# A minibinder at the surface of TauB

A loop phenylalanine stood out at this site on TauB, a taurine import ATP-binding protein from the Terrabacteria group. It shared the surface with a nonpolar stretch of helix and several arginines.

Target sequence: MKIVVSHATKEIHGIKVLKDVSMALESGSVYGFLGRNGSGKTMMMRALCGFISLTEGSIEMDGSRLGSGEDFPRNLGMLLETPVFLPERTGYENLRLLAAIRGEAAGDDIRKALEQVGLDRGDRRKVGKYSLGMRQRLGIACAIMEGPELLILDEPFNGLDEGGCKMLRELIVRYRKEGCLIVLACHDREELEFLSDTIYRVDSGSFTLM

Starting 63-residue minibinder: SRLADLFEEAVDKLDRAPGIPAAERRRIRRRLLAIWFGGEPGFQSEEEMARLLRKIIEKIARR

The predicted pose of the binder on its target:
């Protein structure tokens, strides 16, 4: 797939949170966003997910404009900010509901994703009892459970121990080799340089190629 | 929880509604996902999420 962002601007209460952003993204590559919290990384990622309306400009995916309701990637995997789950449901139950909302994954795909991130697929605990690291692992499982063509990861290393970080690096490398288009926001420059084919520096809503 | 029940109802009604064009189904699913992940910038309270979900359910039911 190919994504073309053309002069994307988002203004909220007179403040441009995205400022004339242009980029071209292609399958089989990892694109790193390097910047401080509040620089515009998450806003750009939400725009790529189709969750926000741009004030100006456009995003096209394989020639189809985002927000027209046509030709969206069916297999968008996302982890945006702190993972949000229903605290009174198990990890499995949360993922099953999200898969049902997307209209795609079967139970075997969900259990496989839980195993890939090192969670117990039979854990009966409600997500409200999960540690930050467990919630982060569940968020990664959610992002990968449907075999995404576009994978958007906002600070995915937060809350992970060393074993979790190793698992996530290996997962990103594997998905890139399988042709996934990956967008990765991370504040750790060394992680981004290791993982990314291309890095954008993000500052005050501006995205510039490093 | 009430949100879990509302999300389940929205999906069930969407899946059972035979007259919705595929593009509109994708738009509705994307709206449901946006509610789950917090949507536009800013927090959505549980009450606001529930209100938005009920509006979607009602819209589907009218079809």
């Amino acid at each position: 797939m190919k994504i073309v962002v053309s002069h994307a601007t988002k203004e909220i209460h007179g403040i441009k949170v995205l400022k004339d952003v242009s980029m071209a993204l292609e399958s089989g590559s990892v694109y790193g966003f390097l910047g401080r919290n509040g620089s515009g990384k998450t806003m750009m990622m939400r725009a790529l997910c189709g969750f926000i309306s741009l004030t100006e400009g456009s995003i096209e995916m394989d020639g189809s404009r985002l927000g027209s309701g046509e030709d969206f990637p069916r297999n968008l995997g996302m982890l945006l900010e702190t993972p949000v789950f229903l605290p009174e449901r198990t990890g499995y139950e949360n993922l099953r509901l999200l898969a049902a909302i997307r209209g795609e994954a079967a139970g075997d795909d969900i259990r496989k994703a839980l195993e890939q991130v090192g969670l117990d697929r039979g854990d009966r605990r409600k997500v409200g009892k999960y540690s930050l690291g467990m919630r982060q692992r569940l968020g990664i499982a959610c992002a990968i459970m449907e075999g995404p063509e576009l994978l958007i990861l906002d600070e995915p290393f937060n809350g992970l121990d060393e074993g979790g970080c190793k698992m996530l690096r290996e997962l990103i490398v594997r998905y890139r080799k399988e042709g996934c288009l990956i967008v990765l926001a991370c504040h750790d420059r060394e992680e981004l340089e290791f993982l990314s084919d291309t890095i954008y520096r993000v500052d005050s809503g501006s995205f510039t190629l490093m | 929880s009430r949100l879990a029940d509302l999300f389940e109802e929205a999906v069930d009604k969407l899946d059972r509604a035979p007259g919705i064009p595929a593009a509109e189904r994708r738009r509705i699913r994307r709206r449901l996902l946006a509610i789950w992940f917090g949507g536009e910038p800013g927090f959505q309270s549980e009450e606001e999420m529930a209100r938005l979900l009920r509006k979607i359910i009602e819209k589907i039911a009218r079809r």

All structures and binding outcomes described here were computed predictions, and none was measured.

That phenylalanine, target Phe51, met the binder's second helix, which also covered target Leu97, Leu98 and Ile101. The binder's first helix faced target Arg89, and the loop after its second helix passed target Arg46. Each candidate carried one or two swaps in the parent, meaning the best binder up to that point.

## The two contact helices

After p.Arg26Gln, the binder was predicted to bind as before. This second-helix position had only grazed target Gly69, Glu70 and Asp71, and the glutamine merely brushed target Phe72. With little contact either way, the starting design remained the parent.

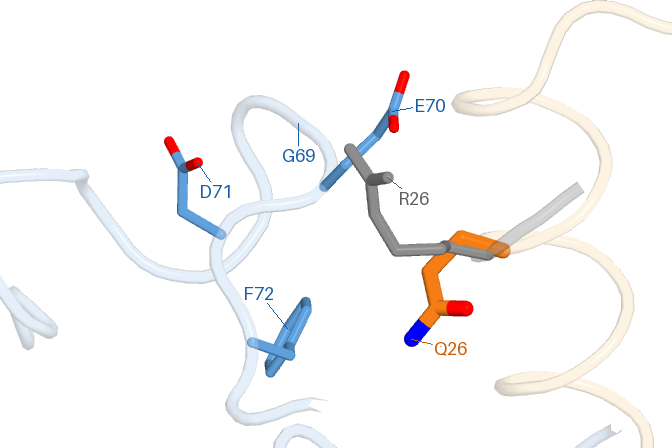
The p.Arg26Gln swap, old side chain in gray and new in orange, with target Gly69, Glu70, Asp71 and Phe72 in blue. Throughout, dashed lines are the polar contacts of just the one model drawn; only those that persist from model to model count as bonds in the text.

Pairing p.Glu8Asp with p.Phe37Leu yielded a binder predicted to grip less firmly than the parent. In the first helix, aspartate kept the salt bridge to target Arg89 but fell short of target Leu97. In the second, leucine still touched target Phe51 and Met78 but lost Leu98 and a backbone hydrogen bond to Arg46. Thinner nonpolar packing may have been responsible.

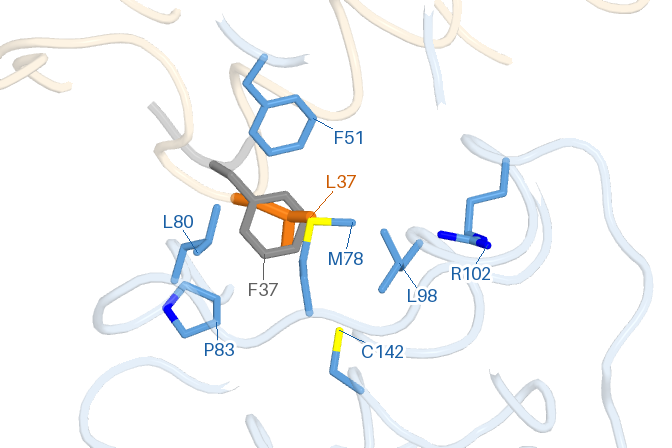
The p.Phe37Leu swap among target Phe51, Met78, Leu80 and Leu98.

## The binder's loop and amino terminus

For variant p.Gly39Glu, predicted affinity was higher than the parent's. The loop glycine had offered target Arg46 only a backbone hydrogen bond. Glutamate formed a salt bridge with that arginine and lay against both it and target Phe51, so charge pairing and added packing probably supplied the gain. This candidate became the parent.

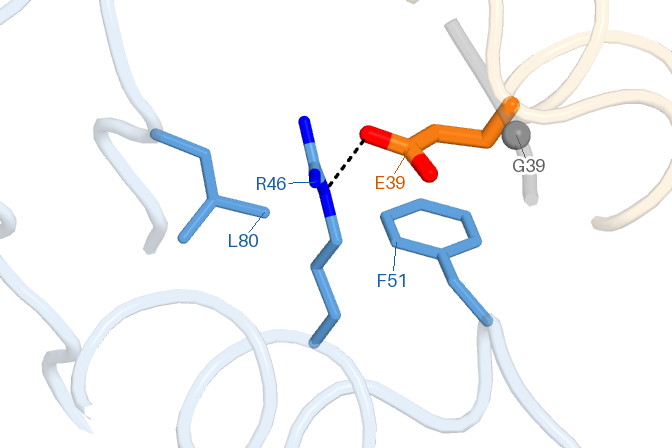
The p.Gly39Glu swap beside target Arg46, Phe51 and Leu80.

When p.Arg2Asn was tried, modelled binding held steady. Near the start of the first helix, arginine had scarcely reached target Glu88, and asparagine found no lasting partner. The swap was not kept.

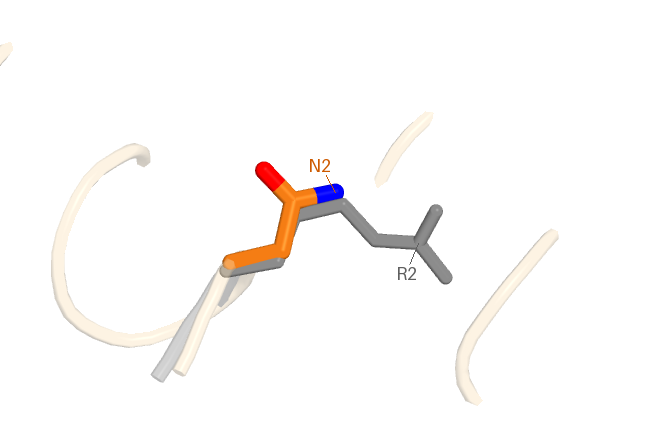
The p.Arg2Asn swap, with no target residue near enough to be drawn.

The verdict on p.Ala4Glu with p.Glu39Ile was poorer predicted binding. The new first-helix glutamate touched target Leu86 and paired with target Arg89, while binder Asp5 lost its own bridge to that arginine. In the loop, isoleucine preserved packing against target Arg46 and Phe51 but could form no salt bridge. That missing charge was a plausible cause, although neither swap was tested alone.

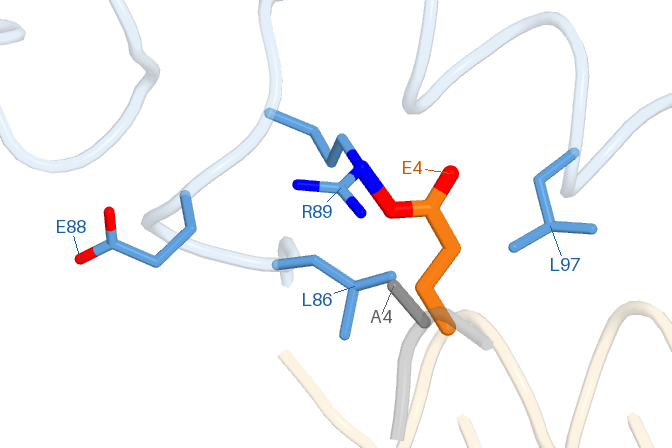
The p.Ala4Glu swap near target Leu86, Glu88, Arg89 and Leu97.

## The nonpolar face and its charged rim

After p.Phe7Ile and p.Arg30Trp, the binder was expected to bind more loosely. Isoleucine in the first helix still met target Leu97 and Ile101. Tryptophan in the second extended the arginine's contact with target Phe72 to Gly50, Phe51 and Asp71, hydrogen bonding to the aspartate's backbone. These richer contacts did not explain the decline, which could have come from either swap.

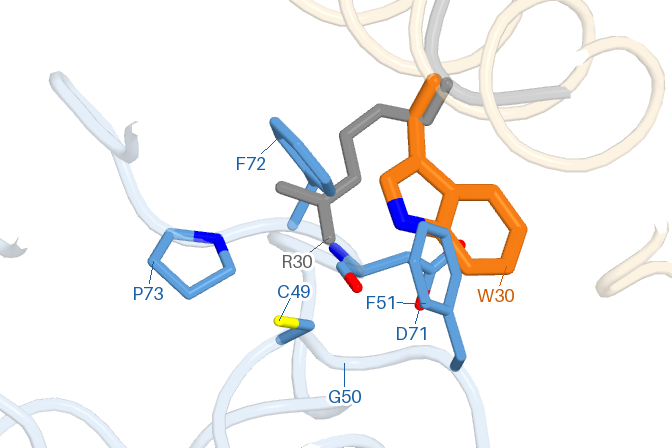
The p.Arg30Trp swap with target Gly50, Phe51, Asp71 and Phe72.

The p.Glu8Arg swap gave a binder expected to hold about as firmly as the parent, which stayed in place. A salt bridge to target Arg89 and packing against target Leu97 gave way to two positive charges close together. Tolerance of this reversal suggested that the bridge contributed little, perhaps because water screened the charges.

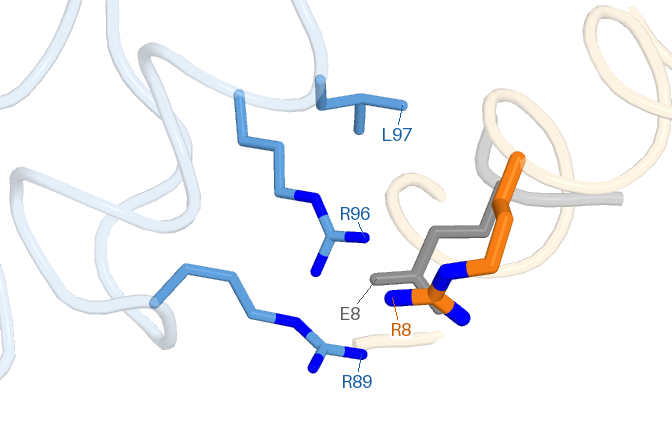
The p.Glu8Arg swap facing target Arg89, Arg96 and Leu97.

For the candidate combining p.Trp36Phe and p.Glu39Lys, computed affinity was lower. In the second helix, phenylalanine lacked the indole nitrogen that had hydrogen bonded to the backbone of target Val84, and it lost touch with target Leu97 and Ile101. Lysine retained target Phe51 but gave up Arg46, whose positive charge it shared. Either change could have contributed.

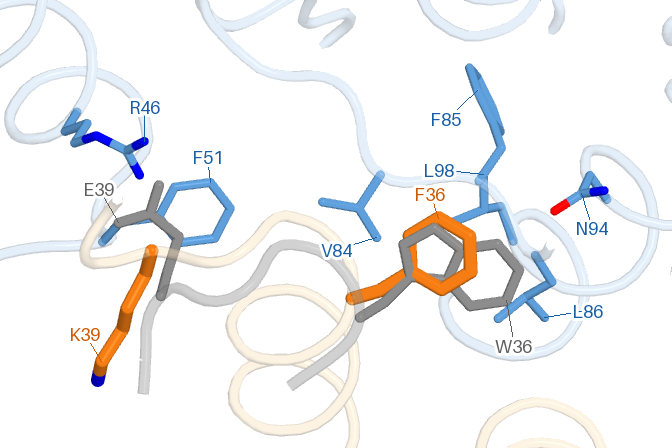
The p.Trp36Phe and p.Glu39Lys swaps with target Arg46, Phe51, Val84, Phe85, Leu86 and Leu98.

When p.Val11Leu was tried with p.Trp36Phe, modelled binding dropped. Leucine in the first helix met target Ala100 and Ile101, as valine had. Phenylalanine again lost the hydrogen bond to target Val84, and both it and binder Leu32 parted from target Ile101. Together the swaps may have disturbed the fit around that isoleucine.

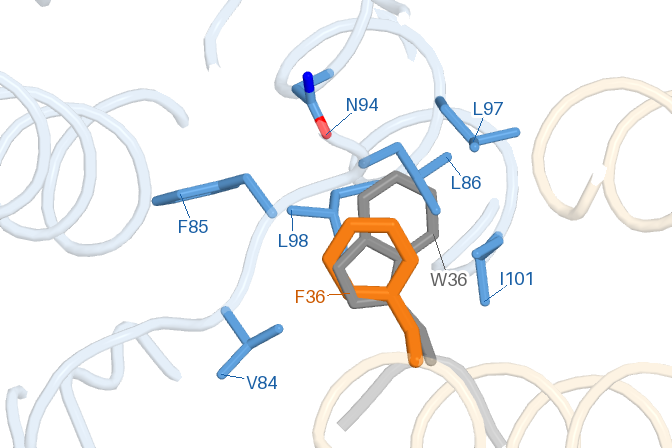
The p.Trp36Phe swap among target Val84, Phe85, Leu86, Leu97, Leu98 and Ile101.

## Around target Phe51 and Phe72

The prediction for p.Ala34Pro was much poorer binding. Like alanine, proline rested against target Phe51, but it lacks the amide hydrogen that a helix needs and may have distorted the second helix and the following loop. Consistent with this, binder Glu39 lost its packing and salt bridge with target Arg46, which instead bonded to the backbone of binder Phe37 and Gly38.

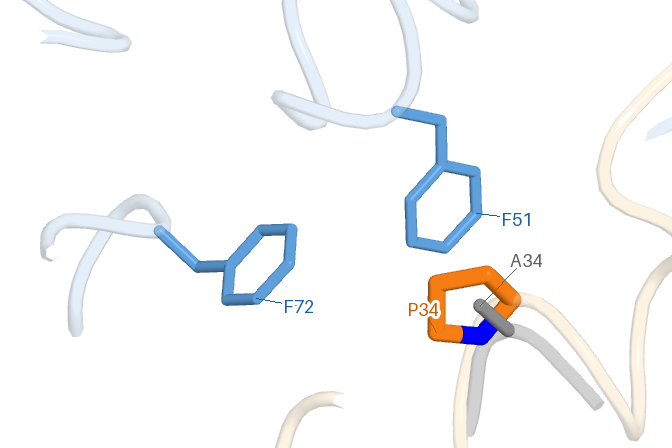
The p.Ala34Pro swap beside target Phe51 and Phe72.

After p.Ala4Gly and p.Arg30Phe, the binder was predicted to bind tighter. Arginine had leaned on target Phe72 alone, whereas phenylalanine also covered target Gly50 and Phe51, a suitable setting for an aromatic ring. Glycine gave up alanine's packing against target Arg89, while binder Glu8 settled against that residue and gained a salt bridge to target Arg96. The credit could not be divided here, and both swaps passed into the new parent.

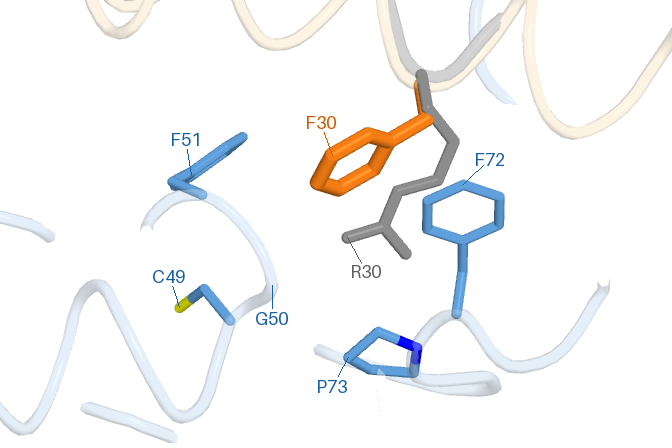
The p.Arg30Phe swap with target Gly50, Phe51 and Phe72.

Combining p.Val11Glu and p.Leu33Phe produced a binder predicted to grip less firmly than this parent. In the second helix, phenylalanine kept target Arg102 and traded Ile101 for Phe51, Phe72, Met78 and Leu98. Glutamate retained valine's contacts but placed a charge against nonpolar target Ala100 and Ile101. The cost of burying that charge, or crowding by the ring, may have outweighed the added packing.

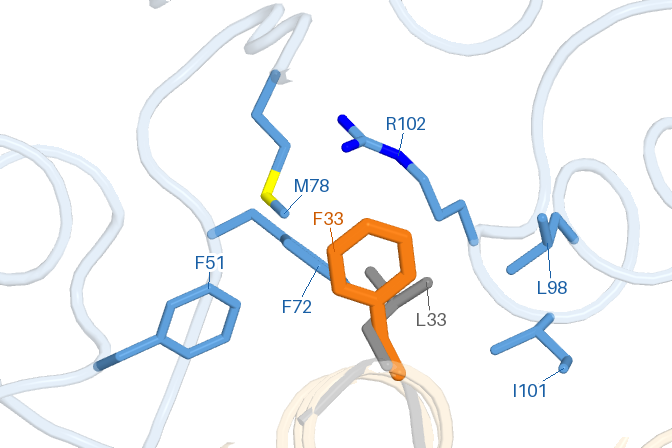
The p.Leu33Phe swap among target Phe51, Phe72, Met78, Leu98, Ile101 and Arg102.

## Around target Leu86 and Arg89

For p.Glu8Asp alone, predicted affinity was similar to the parent's, and the swap was not retained. The shorter acid kept its bridge to target Arg89 but lost target Arg96 and Leu97. Those contacts appeared dispensable, which cast suspicion on p.Phe37Leu in the earlier pairing, although the parent had since changed.

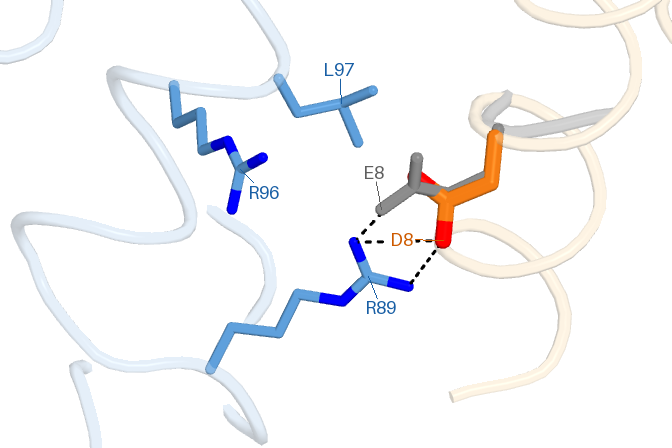
The p.Glu8Asp swap near target Arg89, Arg96 and Leu97.

When p.Gly4Ala was tried together with p.Glu8Asp, modelled binding fell. Aspartate behaved as before, while alanine pressed against target Glu88 and Arg89, which glycine had only skimmed. Since the aspartate alone had been tolerated, the comparison implicated alanine, at least in this combination. Its added contacts did not reveal why.

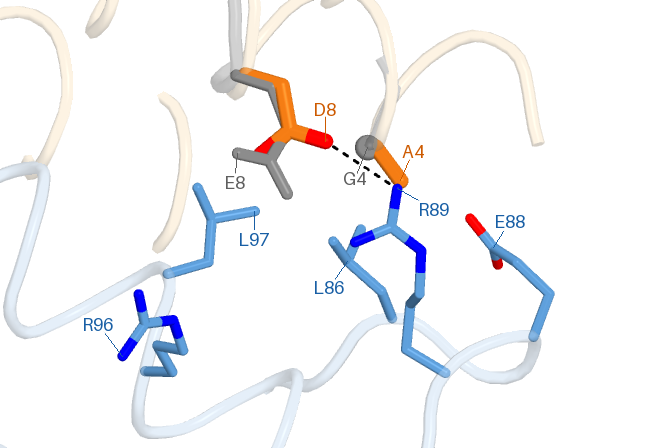
The p.Gly4Ala and p.Glu8Asp swaps with target Leu86, Glu88, Arg89, Arg96 and Leu97.

On balance, p.Trp36Phe with p.Met49Gln left predicted binding about the same, and the parent stood. Binder position 49, in the third helix, had no persistent target contact in either form. Phenylalanine held target Phe85, Leu86 and Leu98 but lost Val84, Leu97 and Ile101. Tryptophan thus seemed replaceable in this setting, and the earlier declines could not be assigned to its removal alone.

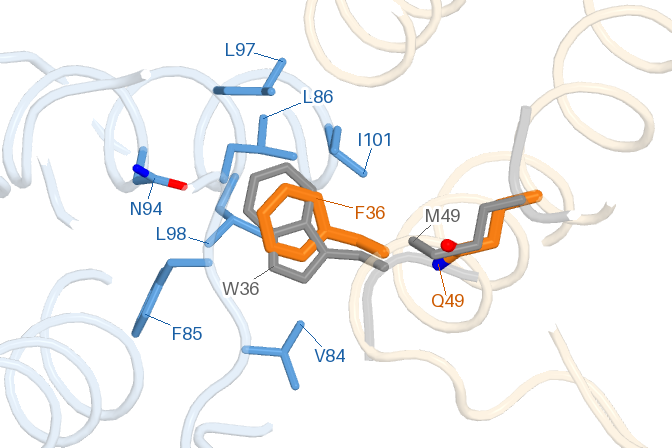
The p.Trp36Phe and p.Met49Gln swaps, shown with target Val84, Phe85, Leu86 and Leu98.

After p.Gly4Tyr, the binder was predicted to bind much as the parent did, and glycine was kept. Tyrosine lay against target Leu86, Arg89, Glu93 and Leu97, hydrogen bonding to target Arg96 and the Glu93 backbone. Binder Glu8 meanwhile lost its hold on target Arg89 and Leu97, so gains and losses may have cancelled. Size alone evidently did not govern position 4.

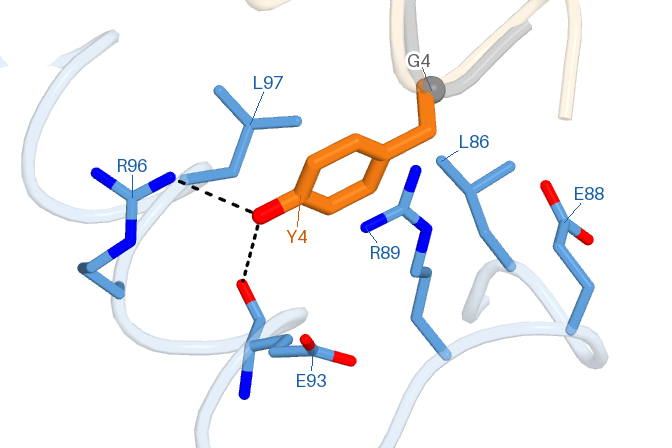
The p.Gly4Tyr swap among target Leu86, Arg89, Glu93, Arg96 and Leu97.

The p.Asp5Glu swap yielded a binder expected to grip about as firmly as the parent, and it was not adopted. The first-helix aspartate had formed a salt bridge with target Arg89, which the longer glutamate hardly touched. Binder Glu8 also lost its bridge to target Arg96, again suggesting that individual charge pairs on this rim mattered little.

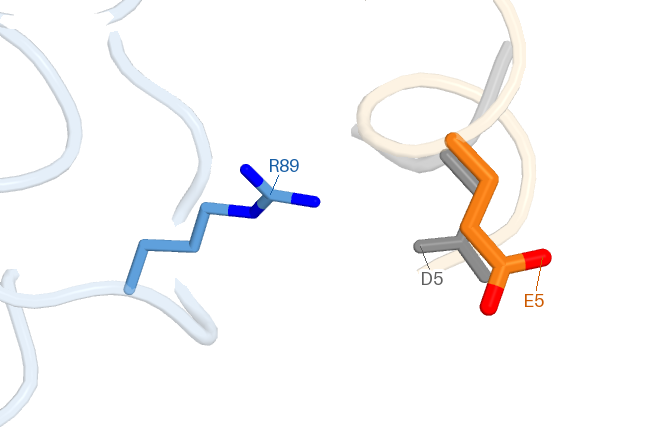
The p.Asp5Glu swap beside target Arg89.

## The interface as a whole

The best design carried p.Ala4Gly, p.Arg30Phe and p.Gly39Glu. It was predicted to bind far better than the starting design, and its interface was modelled with confidence.

Final sequence: SRLGDLFEEAVDKLDRAPGIPAAERRRIRFRLLAIWFGEEPGFQSEEEMARLLRKIIEKIARR

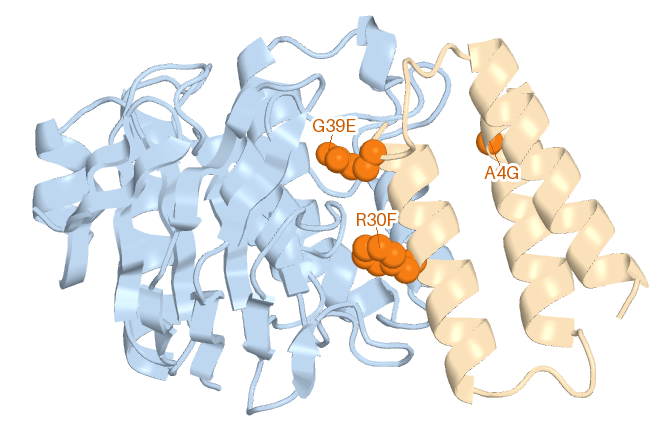
The final complex, with the target in pale blue, the binder in pale orange and side chains that differ from the start as orange spheres.

The predictions most clearly favored glutamate at binder position 39, paired with target Arg46. They also favored Phe30 against target Phe51 and Phe72, in combination with Gly4, where tyrosine did about as well. The nonpolar center rested on binder Phe7, Val11, Leu32 and Leu33 around target Ile101, and on aromatic rings at binder positions 36 and 37 against target Leu98. Support for these came from contacts and paired swaps only. Binder Asp5 and Glu8 complemented target Arg89, but each tolerated change.

Above all, the predictions argued against proline at position 34 of the second helix. More tentatively, they disfavored removing the acid at 39, placing a charge at 11 or losing the ring at 37. Extra contacts from a bulkier side chain did not reliably improve predicted binding.